# Editing a nanobody against a Leucobacter tail terminator

Target, the tail terminator from Leucobacter: MEAYEFINVEHELIAVVKAQARVAASVKVDSDRHAEFVQVTRVGGTAGMVTDRPMVTFYAWGPTDRKAHDLAALVRRRVHSLSRLGEVPVYRVIEVGGLARAPDPVDGSPRYQFTVELRLRGMQAT

Starting nanobody (VHH): QVQLVESGGGLVQAGGSLRLSCAASGSIADALGAGWYRQAPGKQRELVAAIDSDGELHYADSVKGRFTLSRDNAKNTVYLQMNSLKPEDTAVYYCNVQLRRQYWGQGTQVTVSS

Here is the predicted structure of the unmutated complex.
Amino acid sequence: MEAYEFINVEHELIAVVKAQARVAASVKVDSDRHAEFVQVTRVGGTAGMVTDRPMVTFYAWGPTDRKAHDLAALVRRRVHSLSRLGEVPVYRVIEVGGLARAPDPVDGSPRYQFTVELRLRGMQAT
Amino acid sequence: QVQLVESGGGLVQAGGSLRLSCAASGSIADALGAGWYRQAPGKQRELVAAIDSDGELHYADSVKGRFTLSRDNAKNTVYLQMNSLKPEDTAVYYCNVQLRRQYWGQGTQVTVSS
């Protein structure tokens, strides 16, 4: 029986954000983050034998609430448009949490968030 | 590379006013944002006021109606007018300018005595 494995969703989504929104992105937030920045965090999700269903939250910072909102909205549009992520098809993108204002709890810096569930095909392990 | 020099801090009695200035060594006309953060002893730095490239303003709730942020692109300067000062406003105030990267001044002390 062949095994299936799943892509690193956070790393692949960081690559999407960097390429399509042209901002810095990471799983971690340092105190020296860029002015416009996106954090990508897998917050859960389930997996079947050949399908992964990660739940991922995106946090977008900007210099004001409006700029943070616009960055979050841009990233949201690109994520909802995905037909593939890395080398695998994206079967669905389901919004489980819409755009919401979420100031940085550390310093009140302007930030917006949204959360999606993706449905991805696995890759056959070699 | 942009250097930021703050001025205008000092000691003032409660109810008084101060005007902070932040002079930038280069153009800030294309900055994504500019503003001020503050850090009181034993506390984390917090956003006080910010203005973006479209002129949208943001103020912390604790300073709304008392502080006014403005900028003068011709002088590459950001101002914070602080009125009705309270002892709780005592902190080091840092200028912040957001081009692609963030730039910070070295800070200016504001002390409000009761």

The site comprised target loops around Ala35, Pro63 and Asp107, with Lys67 on a nearby helix. At the start, the binder's CDR3 lay against target Arg33, Ala35 and Pro63, and CDR1 touched Glu36. The acidic CDR2 faced target Thr64, Arg66 and Lys67, while the framework met the Asp107 loop.

Every structure and outcome here was computed, and none came from measurement. Numbering is sequential along each chain and follows no antibody scheme.

## CDR1, CDR2 and the end of CDR3

Trial 1. Under L32I and S53E together, predicted affinity moved downward. Binder Leu32 in CDR1 had rested on target Glu36, and binder Ser53 in CDR2 had hydrogen-bonded to target Lys67. The variant could not be placed reliably, and neither edit could be blamed alone. The starting design remained the incumbent.

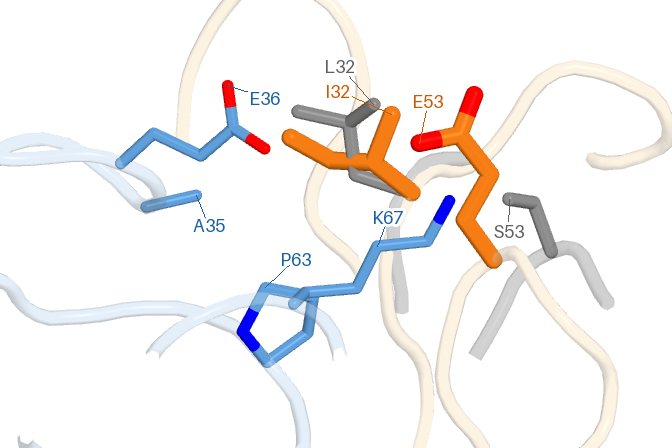
L32I and S53E laid onto the earlier pose, with old side chains gray, new ones orange, and target Ala35, Glu36, Pro63 and Lys67 blue. The close-ups each come from a single predicted structure, whose polar contacts are dashed; a bond that most other predictions lack is treated as absent in the text.

Trial 2. Q102I, compared with the incumbent, was predicted to enhance affinity. The CDR3 glutamine had touched target Ala35 and hydrogen-bonded to the Arg33 backbone. Isoleucine gave up that bond and lay against target His34 and Ala35, suggesting that nonpolar packing was worth more here. The edit was carried forward.

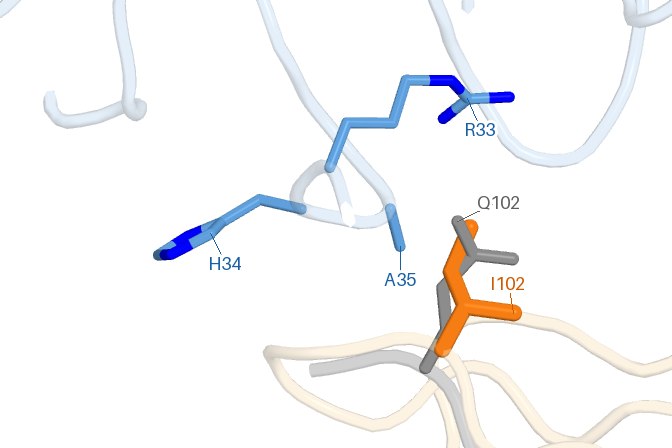
Q102I beside target Arg33, His34 and Ala35.

Trial 3. D54L was flagged for a large fall in predicted affinity. Binder Asp54 in CDR2 had formed a salt bridge with target Lys67, and the variant had no dependable pose. Leucine cannot pair with a positive charge, which probably explained the loss. Aspartate stayed.

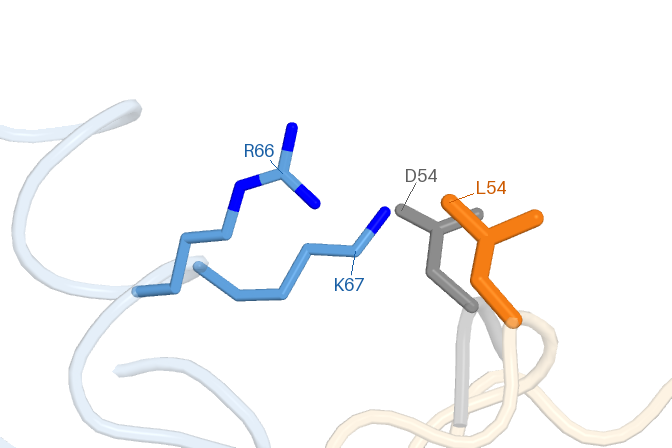
D54L with target Arg66 and Lys67.

Trial 4. Modelled engagement of the target by the G33L variant intensified. The CDR1 glycine had grazed target Pro63, and leucine only brushed Pro63 and Thr64, but the pose shifted. Binder Leu32 settled on target Pro63, while binder Tyr37 lost its contacts with target Asp107 and Ser109, and binder Leu47 lost its backbone bond to Asp107. The gain may have come from this repositioning. G33L joined the incumbent.

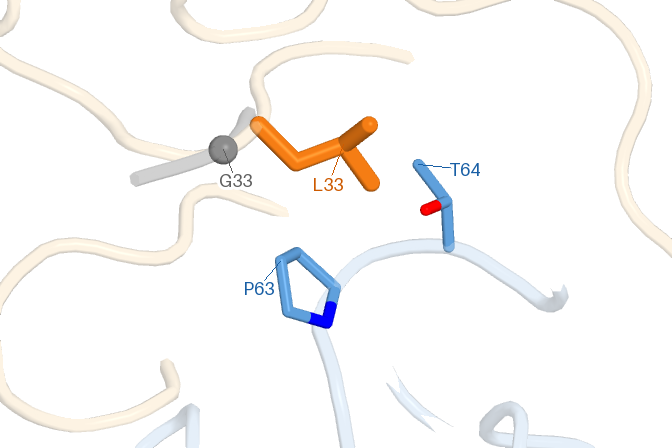
G33L near target Pro63 and Thr64.

## CDR3 along the target's His34 loop

Trial 5. Here is what L99I with R100H did: the pair left predicted affinity about the same. Binder Leu99 had skimmed target Ala35, and isoleucine found no steady partner. Histidine kept binder Arg100's backbone bond to target Ala35 but lost its hydrogen bond and packing with target His34, so those side-chain contacts seemed dispensable in this pairing. Neither edit was kept.

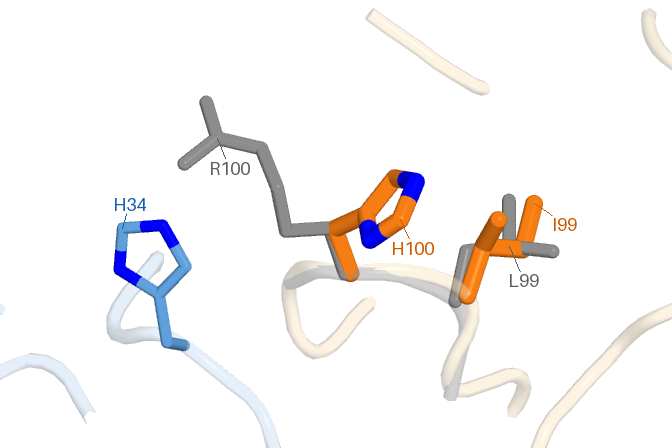
R100H and L99I with target His34.

Trial 6. Under R101T, computed affinity declined. Binder Arg101 had hydrogen-bonded to the target's Asp32 backbone and lain along Arg33 and His34. Threonine, probably too short, made no lasting contact. Binder Arg100 also lost its hydrogen bond to target His34, although binder His58 gained contact with target Thr64. The incumbent stood.

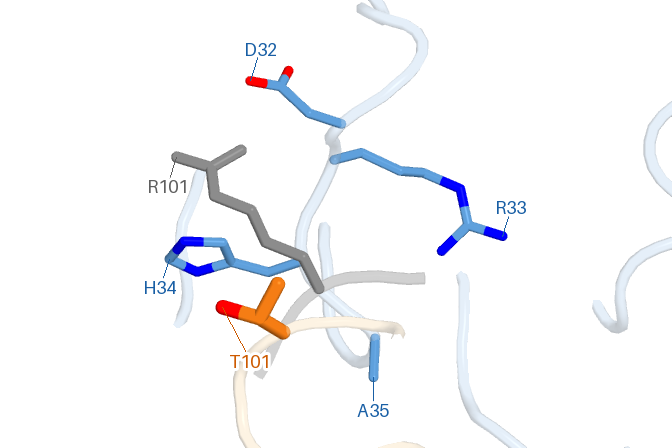
R101T beside target Asp32, Arg33, His34 and Ala35.

## Around target Pro63 and Thr64

Trial 7. L32F was predicted to reduce affinity sharply relative to the incumbent. Binder Leu32 had sat against target Pro63. Phenylalanine reached both Pro63 and Ala35 of the target, and binder Leu33 also closed onto Pro63. These added contacts did not explain the loss, and the edit was dropped.

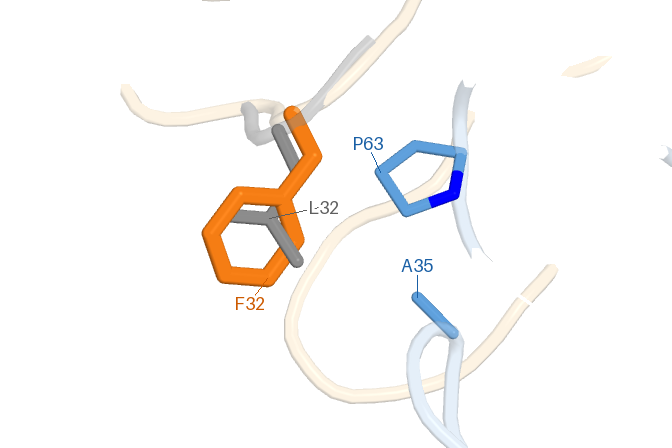
L32F with target Ala35 and Pro63.

Trial 8. For Q98L, the affinity prediction came back far lower. Binder Gln98 in CDR3 had leaned on target Pro63, and no trustworthy pose emerged with leucine. Its shorter, branched side chain may have fitted poorly where the unbranched glutamine had lain. Glutamine was retained.

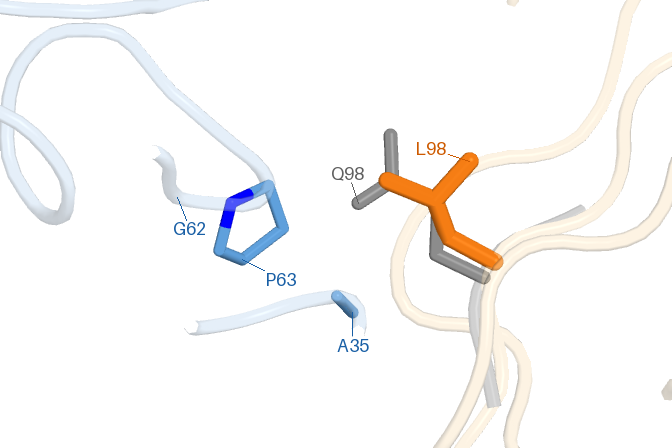
Q98L near target Ala35, Gly62 and Pro63.

Trial 9. Predicted engagement by the D52K variant waned steeply. Binder Asp52 in CDR2 had made only glancing contact with target Thr64, too little to explain the result, and the variant's placement was uncertain. A positive charge may have been unwelcome near target Arg66 and Lys67. The edit was discarded.

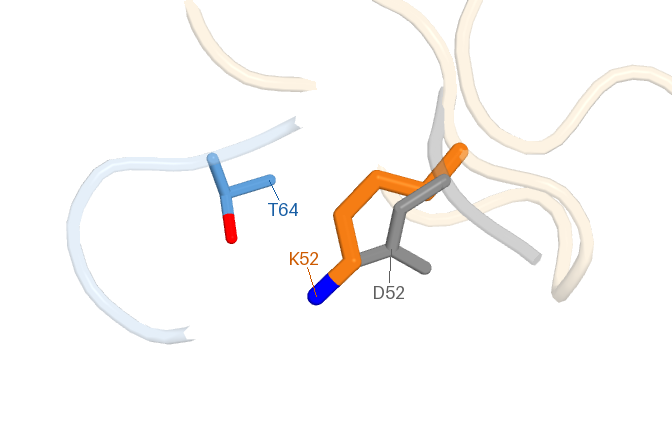
D52K beside target Thr64.

## CDR3 and CDR1 across the target's His34 and Pro63 loops

Trial 10. What R101H did was raise predicted affinity. Histidine kept the arginine's packing on target His34 but gave up its contacts with target Asp32 and Arg33, and binder Arg100 lost its hydrogen bond to His34. Read alongside the threonine result, this suggested that reaching target His34 mattered more than arginine's charge. The variant became the incumbent.

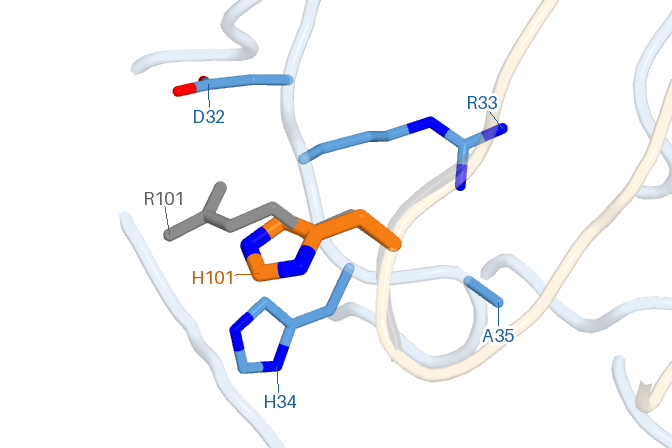
R101H with target Asp32, Arg33, His34 and Ala35.

Trial 11. Under L33H, modelled affinity moved far downward. In the incumbent, binder Leu33 by now packed against target Pro63, whereas the variant could not be positioned with confidence. A polar ring was probably a poor substitute against proline's hydrocarbon surface. Leucine stayed.

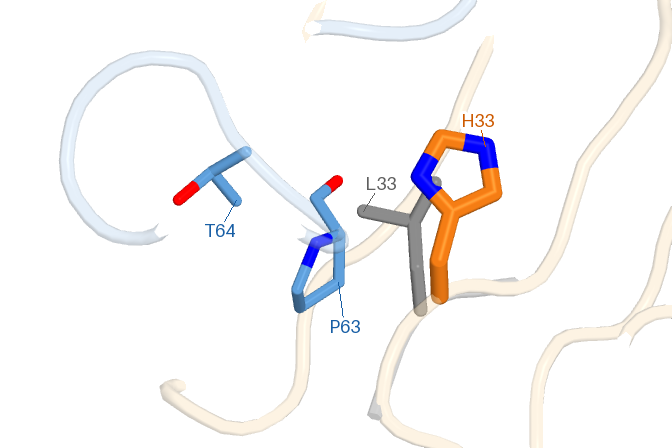
L33H near target Pro63 and Thr64.

Trial 12. L32R with I102W, compared with the incumbent, was predicted to reduce affinity greatly. Binder Leu32 had covered target Pro63, while binder Ile102 had touched target Arg33 and Ala35 and shared a backbone bond with Arg33. No reliable pose was found. The new charge, the bulky indole or both could have been responsible, and neither edit was kept.

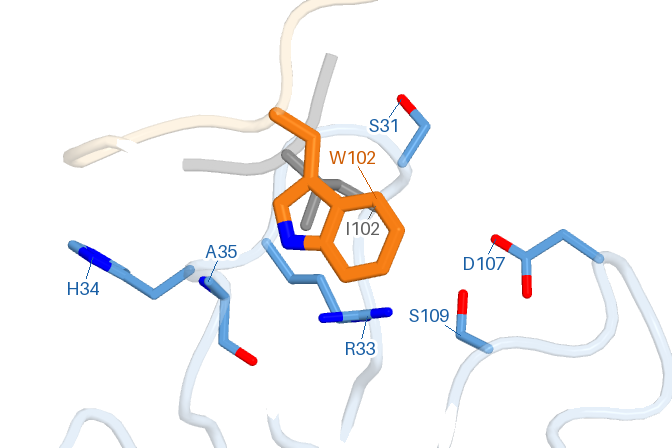
I102W among target Ser31, Arg33, His34, Ala35, Asp107 and Ser109.

Trial 13. L33E with R100K was flagged for a steep drop in computed affinity. Binder Leu33 had rested on target Pro63, and binder Arg100 had lain against target His34 with a backbone bond to Ala35. The variant had no convincing placement. A carboxylate facing proline was a plausible cause, but the lysine's share could not be separated. The incumbent stood.

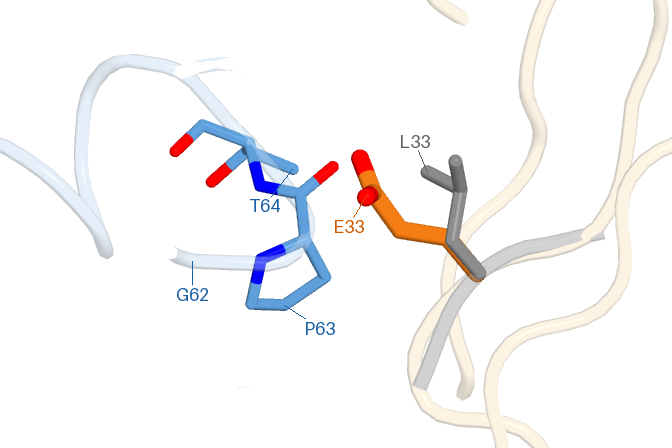
L33E laid onto the earlier pose, with target Gly62, Pro63 and Thor64.

Trial 14. Modelled engagement by the L99Y variant weakened. Like the leucine before it, tyrosine hardly reached target Ala35. Binder His101 gained a hydrogen bond to the target's Asp32 backbone, but binder Ile102 lost its backbone bond with target Arg33. The ring may therefore have acted indirectly, by changing how CDR3 lay. It was not adopted.

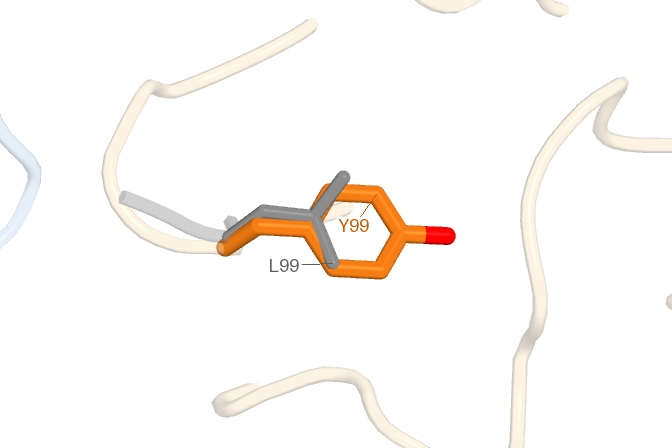
L99Y, with no target residue close enough to be drawn.

Trial 15. Here is what L33F did: it lowered predicted affinity by a wide margin. Phenylalanine kept the leucine's contact with target Pro63 and added Thr64, so lost packing was no explanation. Together with the histidine result, this hinted that a rigid ring suited binder position 33 poorly. Leucine was kept.

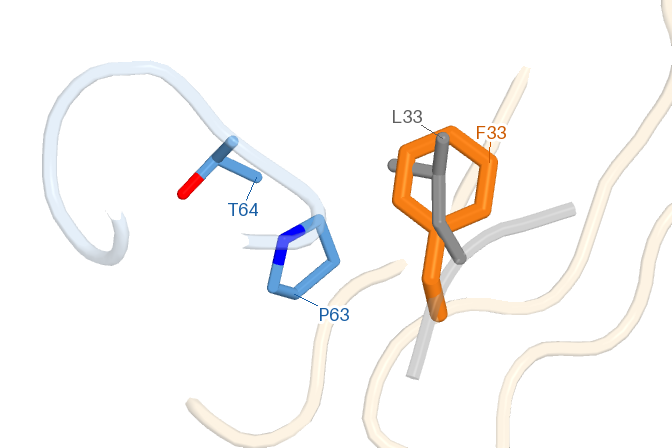
L33F beside target Pro63 and Thr64.

## CDR3 between target Ala35 and Pro63

Trial 16. Under Q98M and I102V together, predicted affinity moved upward. Methionine lay against target Ala35 and Pro63, as glutamine had in the incumbent, and perhaps matched those nonpolar side chains better. Valine kept the isoleucine's backbone bond to target Arg33 and its contact with Ala35, but no longer packed against Arg33. Binder His101 gained a hydrogen bond to the target's Asp32 backbone. Both edits were carried forward, though neither could be credited alone.

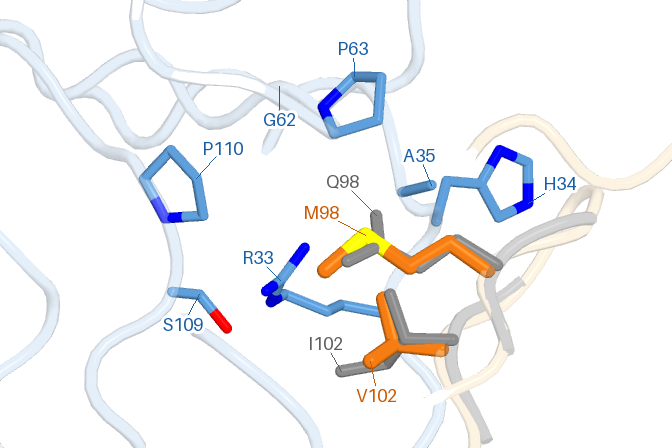
I102V and Q98M with target Arg33, His34, Ala35, Gly62, Pro63, Ser109 and Pro110.

Trial 17. M98L, set against the incumbent, was predicted to cut affinity severely. Binder Met98 had spanned target Ala35 and Pro63, and leucine again yielded no dependable pose. Since both side chains are nonpolar and similar in size, shape was the likelier cause. Methionine stayed.

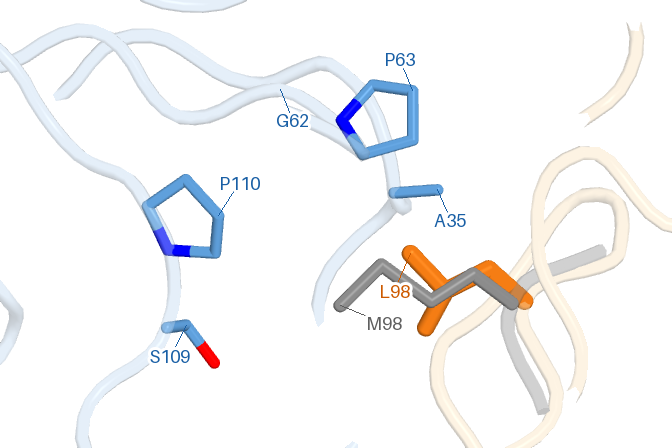
M98L near target Ala35, Gly62, Pro63, Ser109 and Pro110.

## The whole interface

The best design came from trial 16 and differed from the start by G33L, Q98M, R101H and Q102V. It was predicted to bind far better than the starting nanobody, and its interface was modelled with confidence.

Final sequence: QVQLVESGGGLVQAGGSLRLSCAASGSIADALLAGWYRQAPGKQRELVAAIDSDGELHYADSVKGRFTLSRDNAKNTVYLQMNSLKPEDTAVYYCNVMLRHVYWGQGTQVTVSS

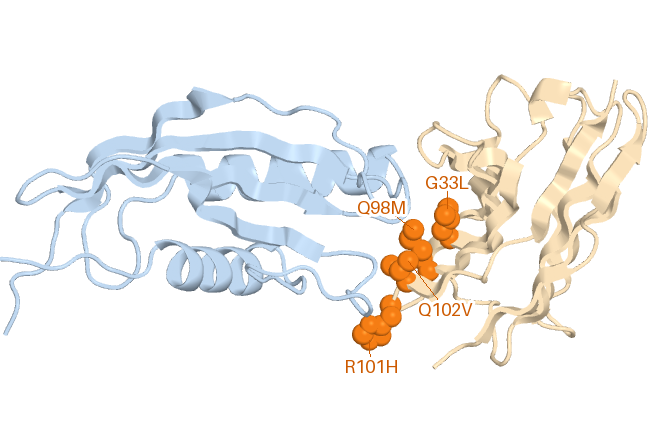
The whole final complex, with the target pale blue, the binder pale orange and the side chains that differ from the start as orange spheres.

The predictions favored a nonpolar cover over target Pro63, built from binder Leu32, Leu33 and Met98, with an unbranched side chain apparently needed at 98. Along target Asp32 to Ala35, they favored backbone hydrogen bonds from binder positions 100 and 102, a histidine at 101 reaching target His34, and a compact aliphatic residue at 102. The framework completed the interface, with binder Tyr37 on target Gly108 and binder Arg45 and Trp104 on target Asp107.

The predictions also favored keeping binder Asp52 and Asp54, although neither was among the final contacts. They argued against phenylalanine at binder position 32, rings at 33, lysine at 52, leucine at 54 or 98, tyrosine at 99 and threonine at 101. Charges at 32 or 33 and tryptophan at 102 were suspect too, but were tried only alongside other edits.